Q: The target is a DUF995 domain-containing protein from Hyphomicrobiales.

Target sequence: MTILTKDMLAIIMIGTTHVVDMGGKSAFVHYETADRAHMLLPDGTRFHGLWTLQDDGYKVEWQDGPTGSWKLDHAPGAIDYVDATGIVRGRISRIDFGDPESLAA

Starting minibinder sequence: MDEIEAVERGDRPLAFLKGINILAKRMGLSARVRPYGLEEGEDELKLILIVDGEEEDEIVEFIIKRIDEDTFKFTLKRLK

Here is the predicted structure of the unmutated complex.
Amino acid sequence: MTILTKDMLAIIMIGTTHVVDMGGKSAFVHYETADRAHMLLPDGTRFHGLWTLQDDGYKVEWQDGPTGSWKLDHAPGAIDYVDATGIVRGRISRIDFGDPESLAA
Amino acid sequence: MDEIEAVERGDRPLAFLKGINILAKRMGLSARVRPYGLEEGEDELKLILIVDGEEEDEIVEFIIKRIDEDTFKFTLKRLK
């Protein structure tokens, strides 16, 4: 169980799309650049926003949406999204290089 | 035969993005992966990735090593 540091977060996030399992439904989060991100929730809601890497996590500000702080927790075969209160909110099921869901459009 | 290297300059996030994209493209790997193992060393980062295949998954090792203040060496190695 290891909280991912800034260097590892940069590697697995920037330029990729995370497919996140949230109780059997998928959300998609695309980290377009080092500071722009896009999200598609399971209910079809879309967000666009700015994010900033921290030492062991990141902050995100969604346009017309929430502001949050997140950490990614790694164990063999699993990476979990952990919110600011320490609650696991989702598990990465797949990482896609690029933006196959066209979230940045 | 199943190993490729590249060297990139730039700030850390851009260098990492360039290295991953260059090596994956050269090896013809799927853009869809699952991270299996991640290890952080003093000046080396290692990822074990599972690349989804049609019949069998492939396992690749992606290593990032700092070789100078703003220069990184990337190695992508197909394990299976």

A: All structures and binding effects here are computed predictions, not measurements.

Q: With the starting design as the reference, how does the binder substitution A24R affect the thermodynamic favourability of binding?

A: It is predicted to go up sharply. A24, in the binder's first helix, has no steady contact with the target, whereas arginine reaches target F97. Laying this long side chain against the aromatic ring apparently outweighs the loss of a salt bridge between binder R32 and target D96. This mutant becomes the reference.

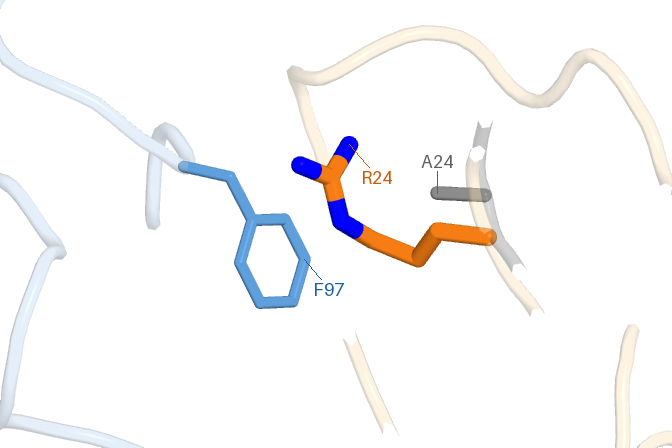
A24R is shown beside target F97, with the old side chain gray, the new one orange and the target blue. Each close-up shows one of several predicted models, with close polar atoms joined by dashes; some don't hold up in repeat predictions, and the text doesn't count them.

Q: Suppose R12I and L38F were present. Would the design become a poorer binder?

A: Yes, a much poorer one is predicted, so the reference stays. In the helix, isoleucine cannot keep R12's salt bridge to target D7. In strand 2, phenylalanine retains L38's neighbours and adds target I12, but the backbone hydrogen bond to target H74 disappears. Binder F16, L17 and I20 also lose contacts. Either substitution could be responsible.

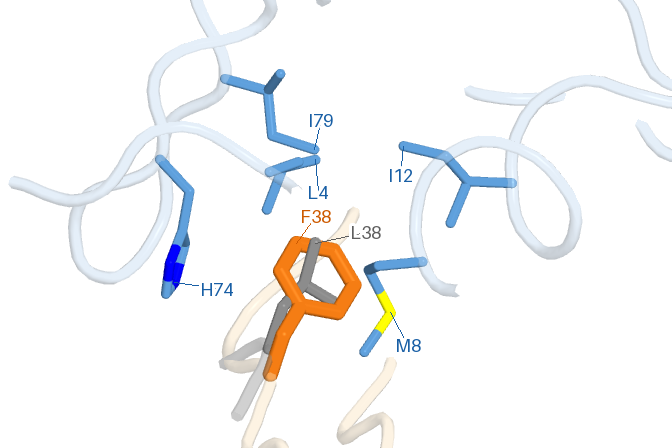
L38F is shown among target L4, M8, I12, H74 and I79.

Q: True or false: F16V with L38F makes this a weaker binder.

A: True, it is predicted to become far weaker, and neither is kept. Valine at helix position 16 still meets target I11 but no longer reaches D7. F38 again lacks the hydrogen bond to target H74, although binder Y36 gains one, and binder R24 leaves target F97. Both L38F mutants separate binder I20 from target I11, suggesting that the bulky ring shifts the helix.

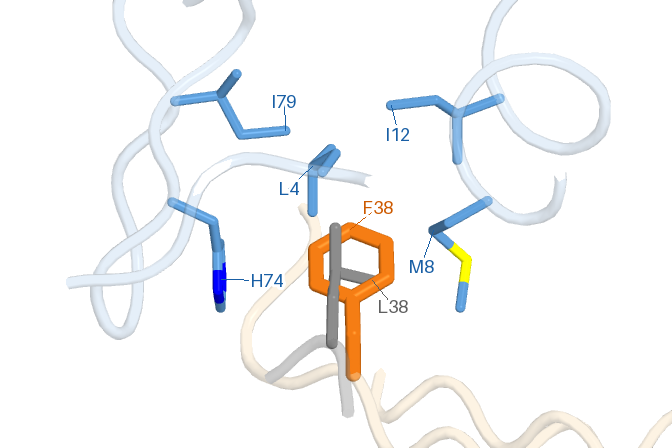
Target L4, M8, I12, H74 and I79 surround the L38F substitution.

Q: What's the likely effect of F16L with R24I?

A: Likely a large loss in predicted binding, leaving the reference unchanged. Leucine keeps target I11 but loses D7, while isoleucine still touches target F97. These modest contact changes along the helix don't explain so large a drop.

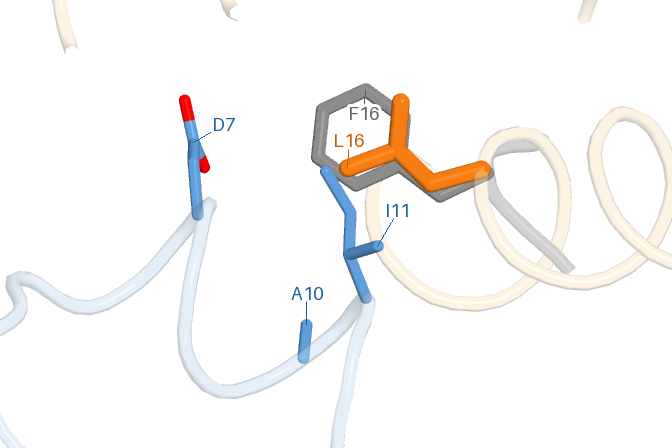
F16L is shown with target D7, A10 and I11.

Q: How do L17A, A31N and G37L together affect the favourability of binding?

A: It goes up in the model, and all three enter the reference. Alanine in the helix gives up L17's contact with target I14. In a loop, N31 keeps alanine's packing and backbone hydrogen bond with target F97. In strand 2, L37 only grazes target H74 and P76, but binder L38 gains contact with target I12. Replacing a flexible glycine may steady the strand, though no single substitution can take the credit.

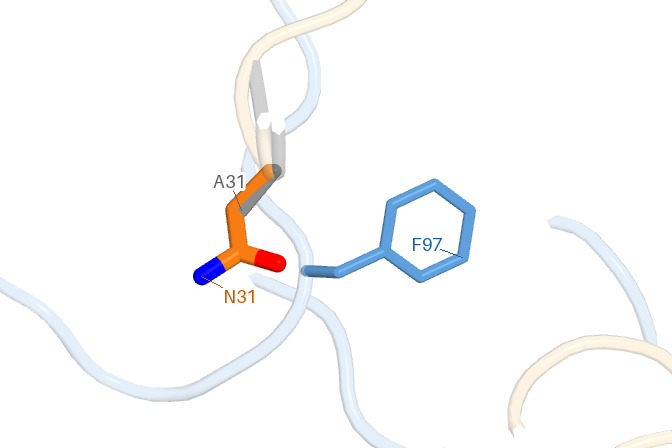
A31N is shown next to target F97.

Q: Suppose L47V were present. Would binding be poorer?

A: No, it is expected to be about as good as before. The shorter side chain in strand 3 keeps target M8 and loses I11. Elsewhere, binder A17 reaches target I14 and binder L49 reaches target F97, while binder E40 and L45 lose some contacts. The gains and losses seem to cancel, and the reference keeps L47.

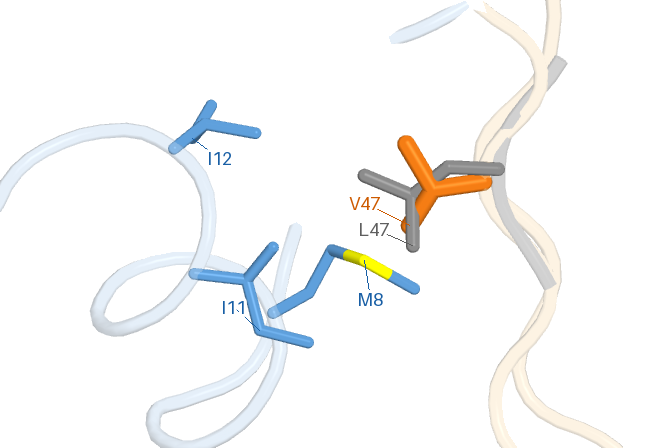
L47V is shown near target M8, I11 and I12.

Q: True or false: combining F16K, N31W and E39W weakens binding.

A: True, predicted binding becomes far weaker, so the reference stands. Lysine in the helix adds a salt bridge to target D7, and the loop tryptophan extends beyond target F97 to D96 and P100. W39 in strand 2, like the glutamate, only brushes target M8. These contacts don't account for the loss, though placing a charge against hydrophobic target I11 may be costly.

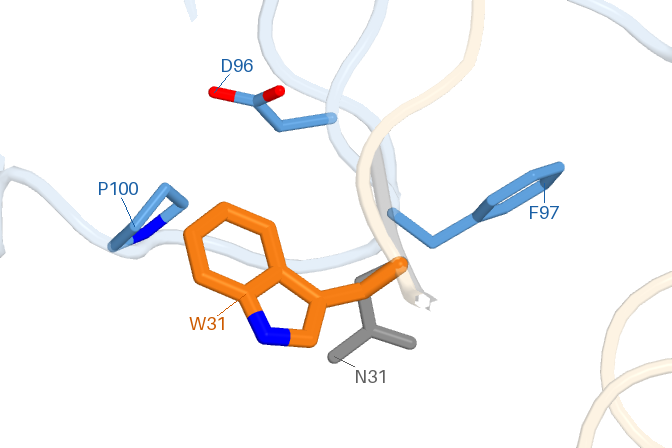
N31W is shown with target D96, F97 and P100.

Q: What's the likely effect of P35Q with L38K?

A: A large loss in binding is predicted, and both are dropped. In strand 2, P35 rests against target I79 and I95, whereas glutamine meets G77 instead. L38 nestles among target L4, M8, I12, H74 and I79, of which lysine keeps only M8. Binder Y36 also loses its backbone pairing with target G77. Polar side chains appear ill suited to this largely hydrophobic patch.

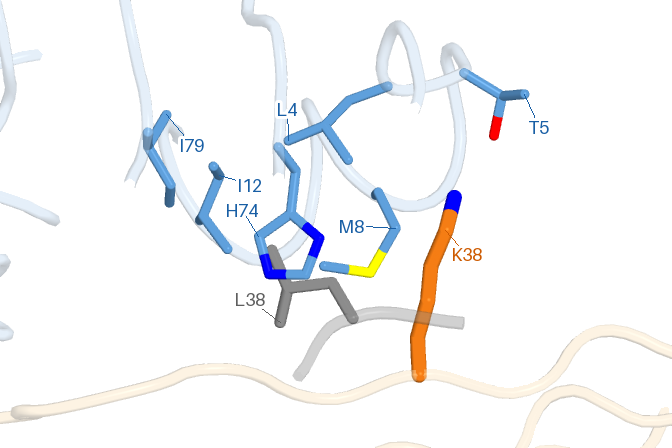
L38K is shown with target L4, T5, M8, I12, H74 and I79.

Q: How is the favourability of binding affected by V33M?

A: It is computed to go down, so the reference keeps valine. V33, in strand 2, lies against target I95 and F97. Methionine preserves the backbone hydrogen bond to I95 but loses the packing against it. A compact, branched side chain probably fits here better than a long, flexible one.

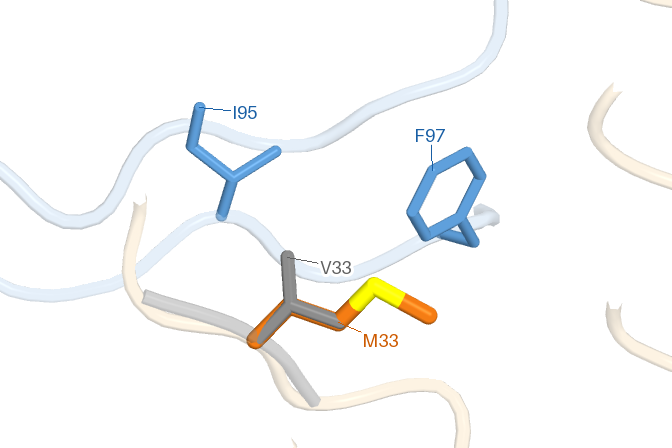
V33M is shown beside target I95 and F97.

Q: Suppose the binder carried F16L and I20V. Would it be a poorer binder?

A: No, a better one is predicted, and this mutant becomes the reference. Both smaller residues keep their partners: L16 touches target D7 and I11, and V20 touches target I11 and F97. Binder L14 and A17 now reach target I14, and binder N21 reaches target F97, so the helix may settle closer. F16L fared badly alongside R24I, suggesting that R24I caused that loss or that leucine's value depends on its surroundings.

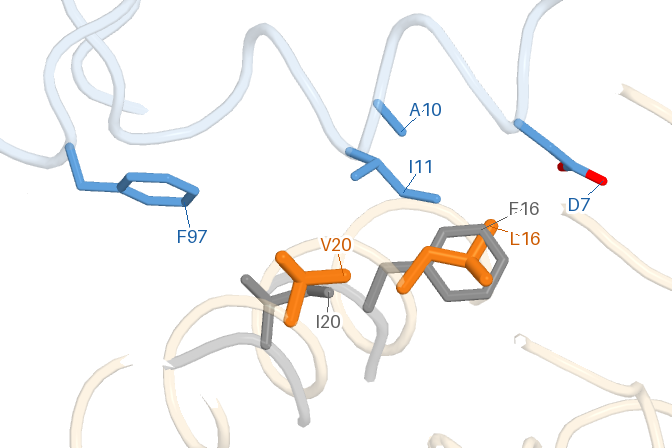
F16L and I20V are shown with target D7, A10, I11 and F97.

Q: True or false: P13D, N21R and I22K together make the binder weaker.

A: False; its predicted binding barely shifts, and the reference is retained. All three lie in the first helix. D13 leans more fully on target A10 and L53 than proline does, but brings a like charge near target D7. R21 loses asparagine's contact with target F97, and position 22 has no steady target contact either way.

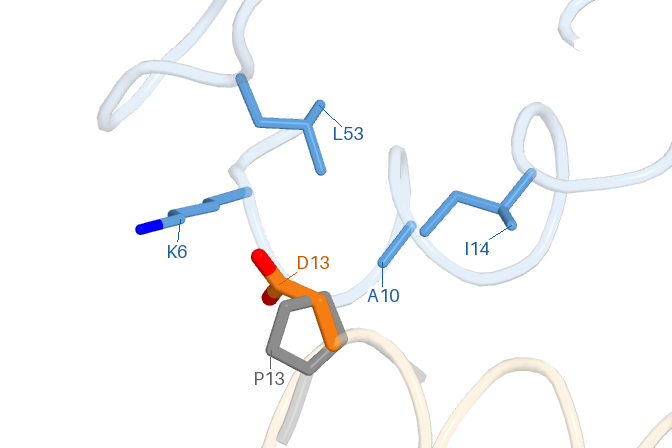
P13D is shown near target K6, A10, I14 and L53.

Q: What's the likely effect of A17T, V33D and E40V?

A: Likely a large loss in modelled binding, so none is carried forward. Threonine in the helix maintains contact with target I14. In strand 2, D33 loses packing against target I95, and V40 cannot make glutamate's hydrogen bonds to target T5. Binder V20 and N21 also part from target F97. A charge at hydrophobic position 33 is a plausible cause, but this mutant doesn't isolate it.

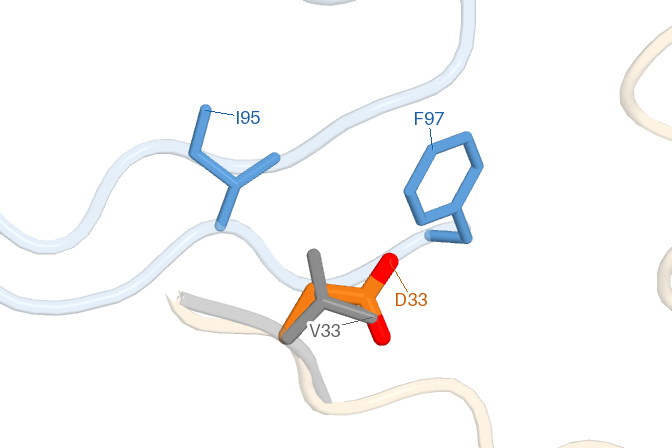
V33D is shown alongside target I95 and F97.

Q: How does the favourability of binding respond to N21W, L37T and E40K?

A: It is predicted to be essentially unaffected, and the reference stays. Tryptophan in the helix keeps target F97 and adds G15. In strand 2, T37 skims the target much as leucine does. K40 still touches target T5 but loses the hydrogen bonds to it and the contact with M8. Those bonds may be dispensable, unless the tryptophan compensates.

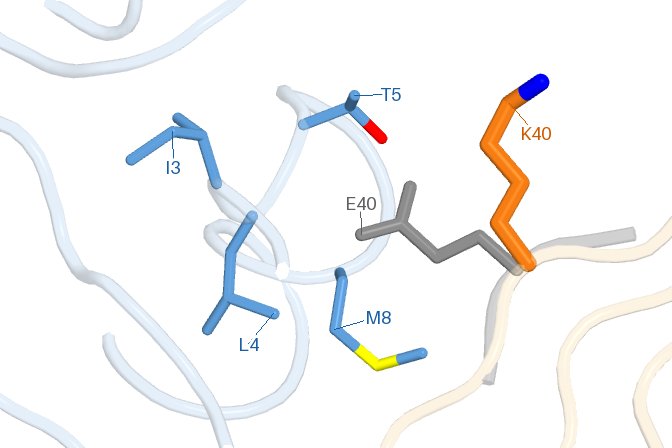
E40K is shown with target I3, L4, T5 and M8.

Q: Suppose L14I and Y36F were present. Would the binder be poorer?

A: No, it is modelled as about equally good, so the reference holds. Isoleucine at binder helix position 14 only grazes target I14 and A34, where leucine sits against target I14. In strand 2, phenylalanine preserves tyrosine's contacts with target P76 and G77, including the backbone hydrogen bond, so the hydroxyl seems to add little.

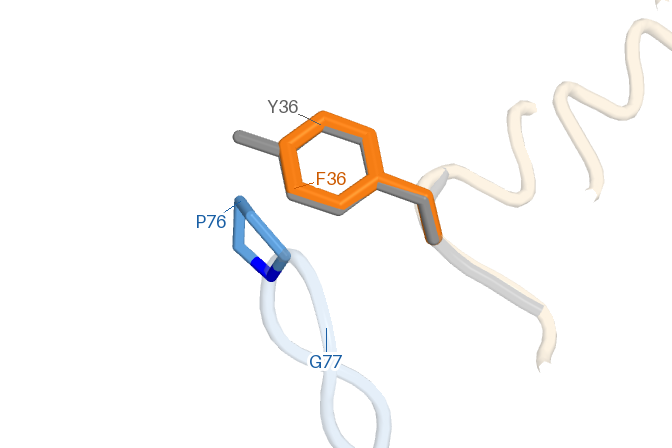
Y36F is shown beside target P76 and G77.

Q: True or false: P35N with L38Y gives a weaker binder.

A: True, a far weaker one is predicted, and neither is kept. In strand 2, asparagine trades proline's packing against target I79 and I95 for a hydrogen bond to the backbone of target G77. Tyrosine loses leucine's contact with target I12 and its backbone hydrogen bond to target H74. Binder Y36 gains contacts, but apparently too little to offset the lost hydrophobic fit.

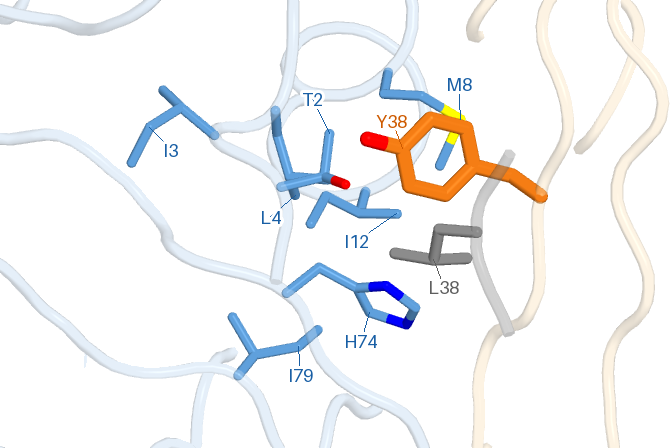
L38Y is shown among target residues including L4, M8, I12, H74 and I79.

Q: What's the likely effect of N21Q with Y36E?

A: Likely no real change in predicted binding, and the reference remains. Glutamine in the helix keeps target F97 and adds a hydrogen bond to the backbone of target I14. Glutamate in strand 2 loses the ring's packing against target P76 and G77 but retains the backbone pairing with G77, which may be what matters at position 36.

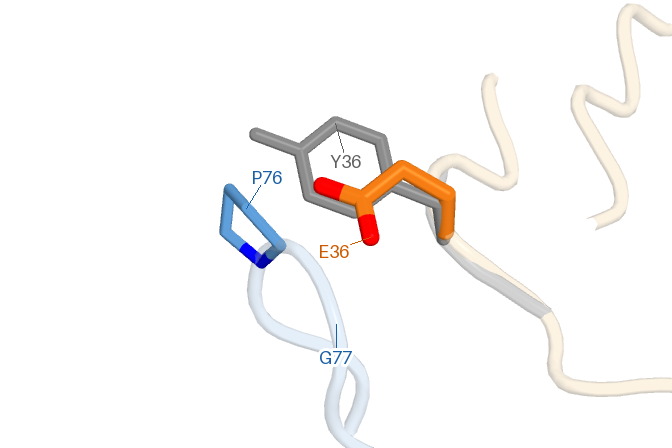
Y36E is shown next to target P76 and G77.

Q: Which design is best overall?

A: The one carrying F16L, L17A, I20V, A24R, A31N and G37L. It is predicted to bind far better than the start, with a confidently modelled interface.

Final sequence: MDEIEAVERGDRPLALAKGVNILRKRMGLSNRVRPYLLEEGEDELKLILIVDGEEEDEIVEFIIKRIDEDTFKFTLKRLK

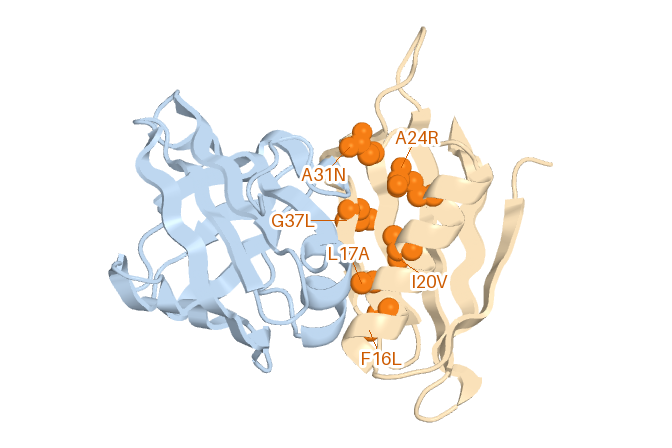
The final complex is shown with the target pale blue, the binder pale orange and the side chains that differ from the start as orange spheres.

Q: What does this target want from a binder?

A: The predictions favour backbone pairing supported by compact hydrophobic side chains. Binder positions 31, 33 and 36 hydrogen-bond to the backbones of target F97, I95 and G77. Valine is preferred at 33, against target I95 and F97; proline at 35, against target I79 and I95; and leucine at 38, among target L4, M8, I12 and H74.

On the binder's helix, they favour L16 and V20 together over target I11, and arginine at 24 against target F97, with R12's salt bridge to target D7 retained. Binder positions 13, 14, 21, 22, 36, 37 and 47 appear more tolerant of side-chain changes.

They disfavour methionine at binder position 33. Aspartate there, polar residues at 35, aromatics or lysine at 38, and valine or lysine at 16 also look best avoided, although each of these appears only in combination with other substitutions.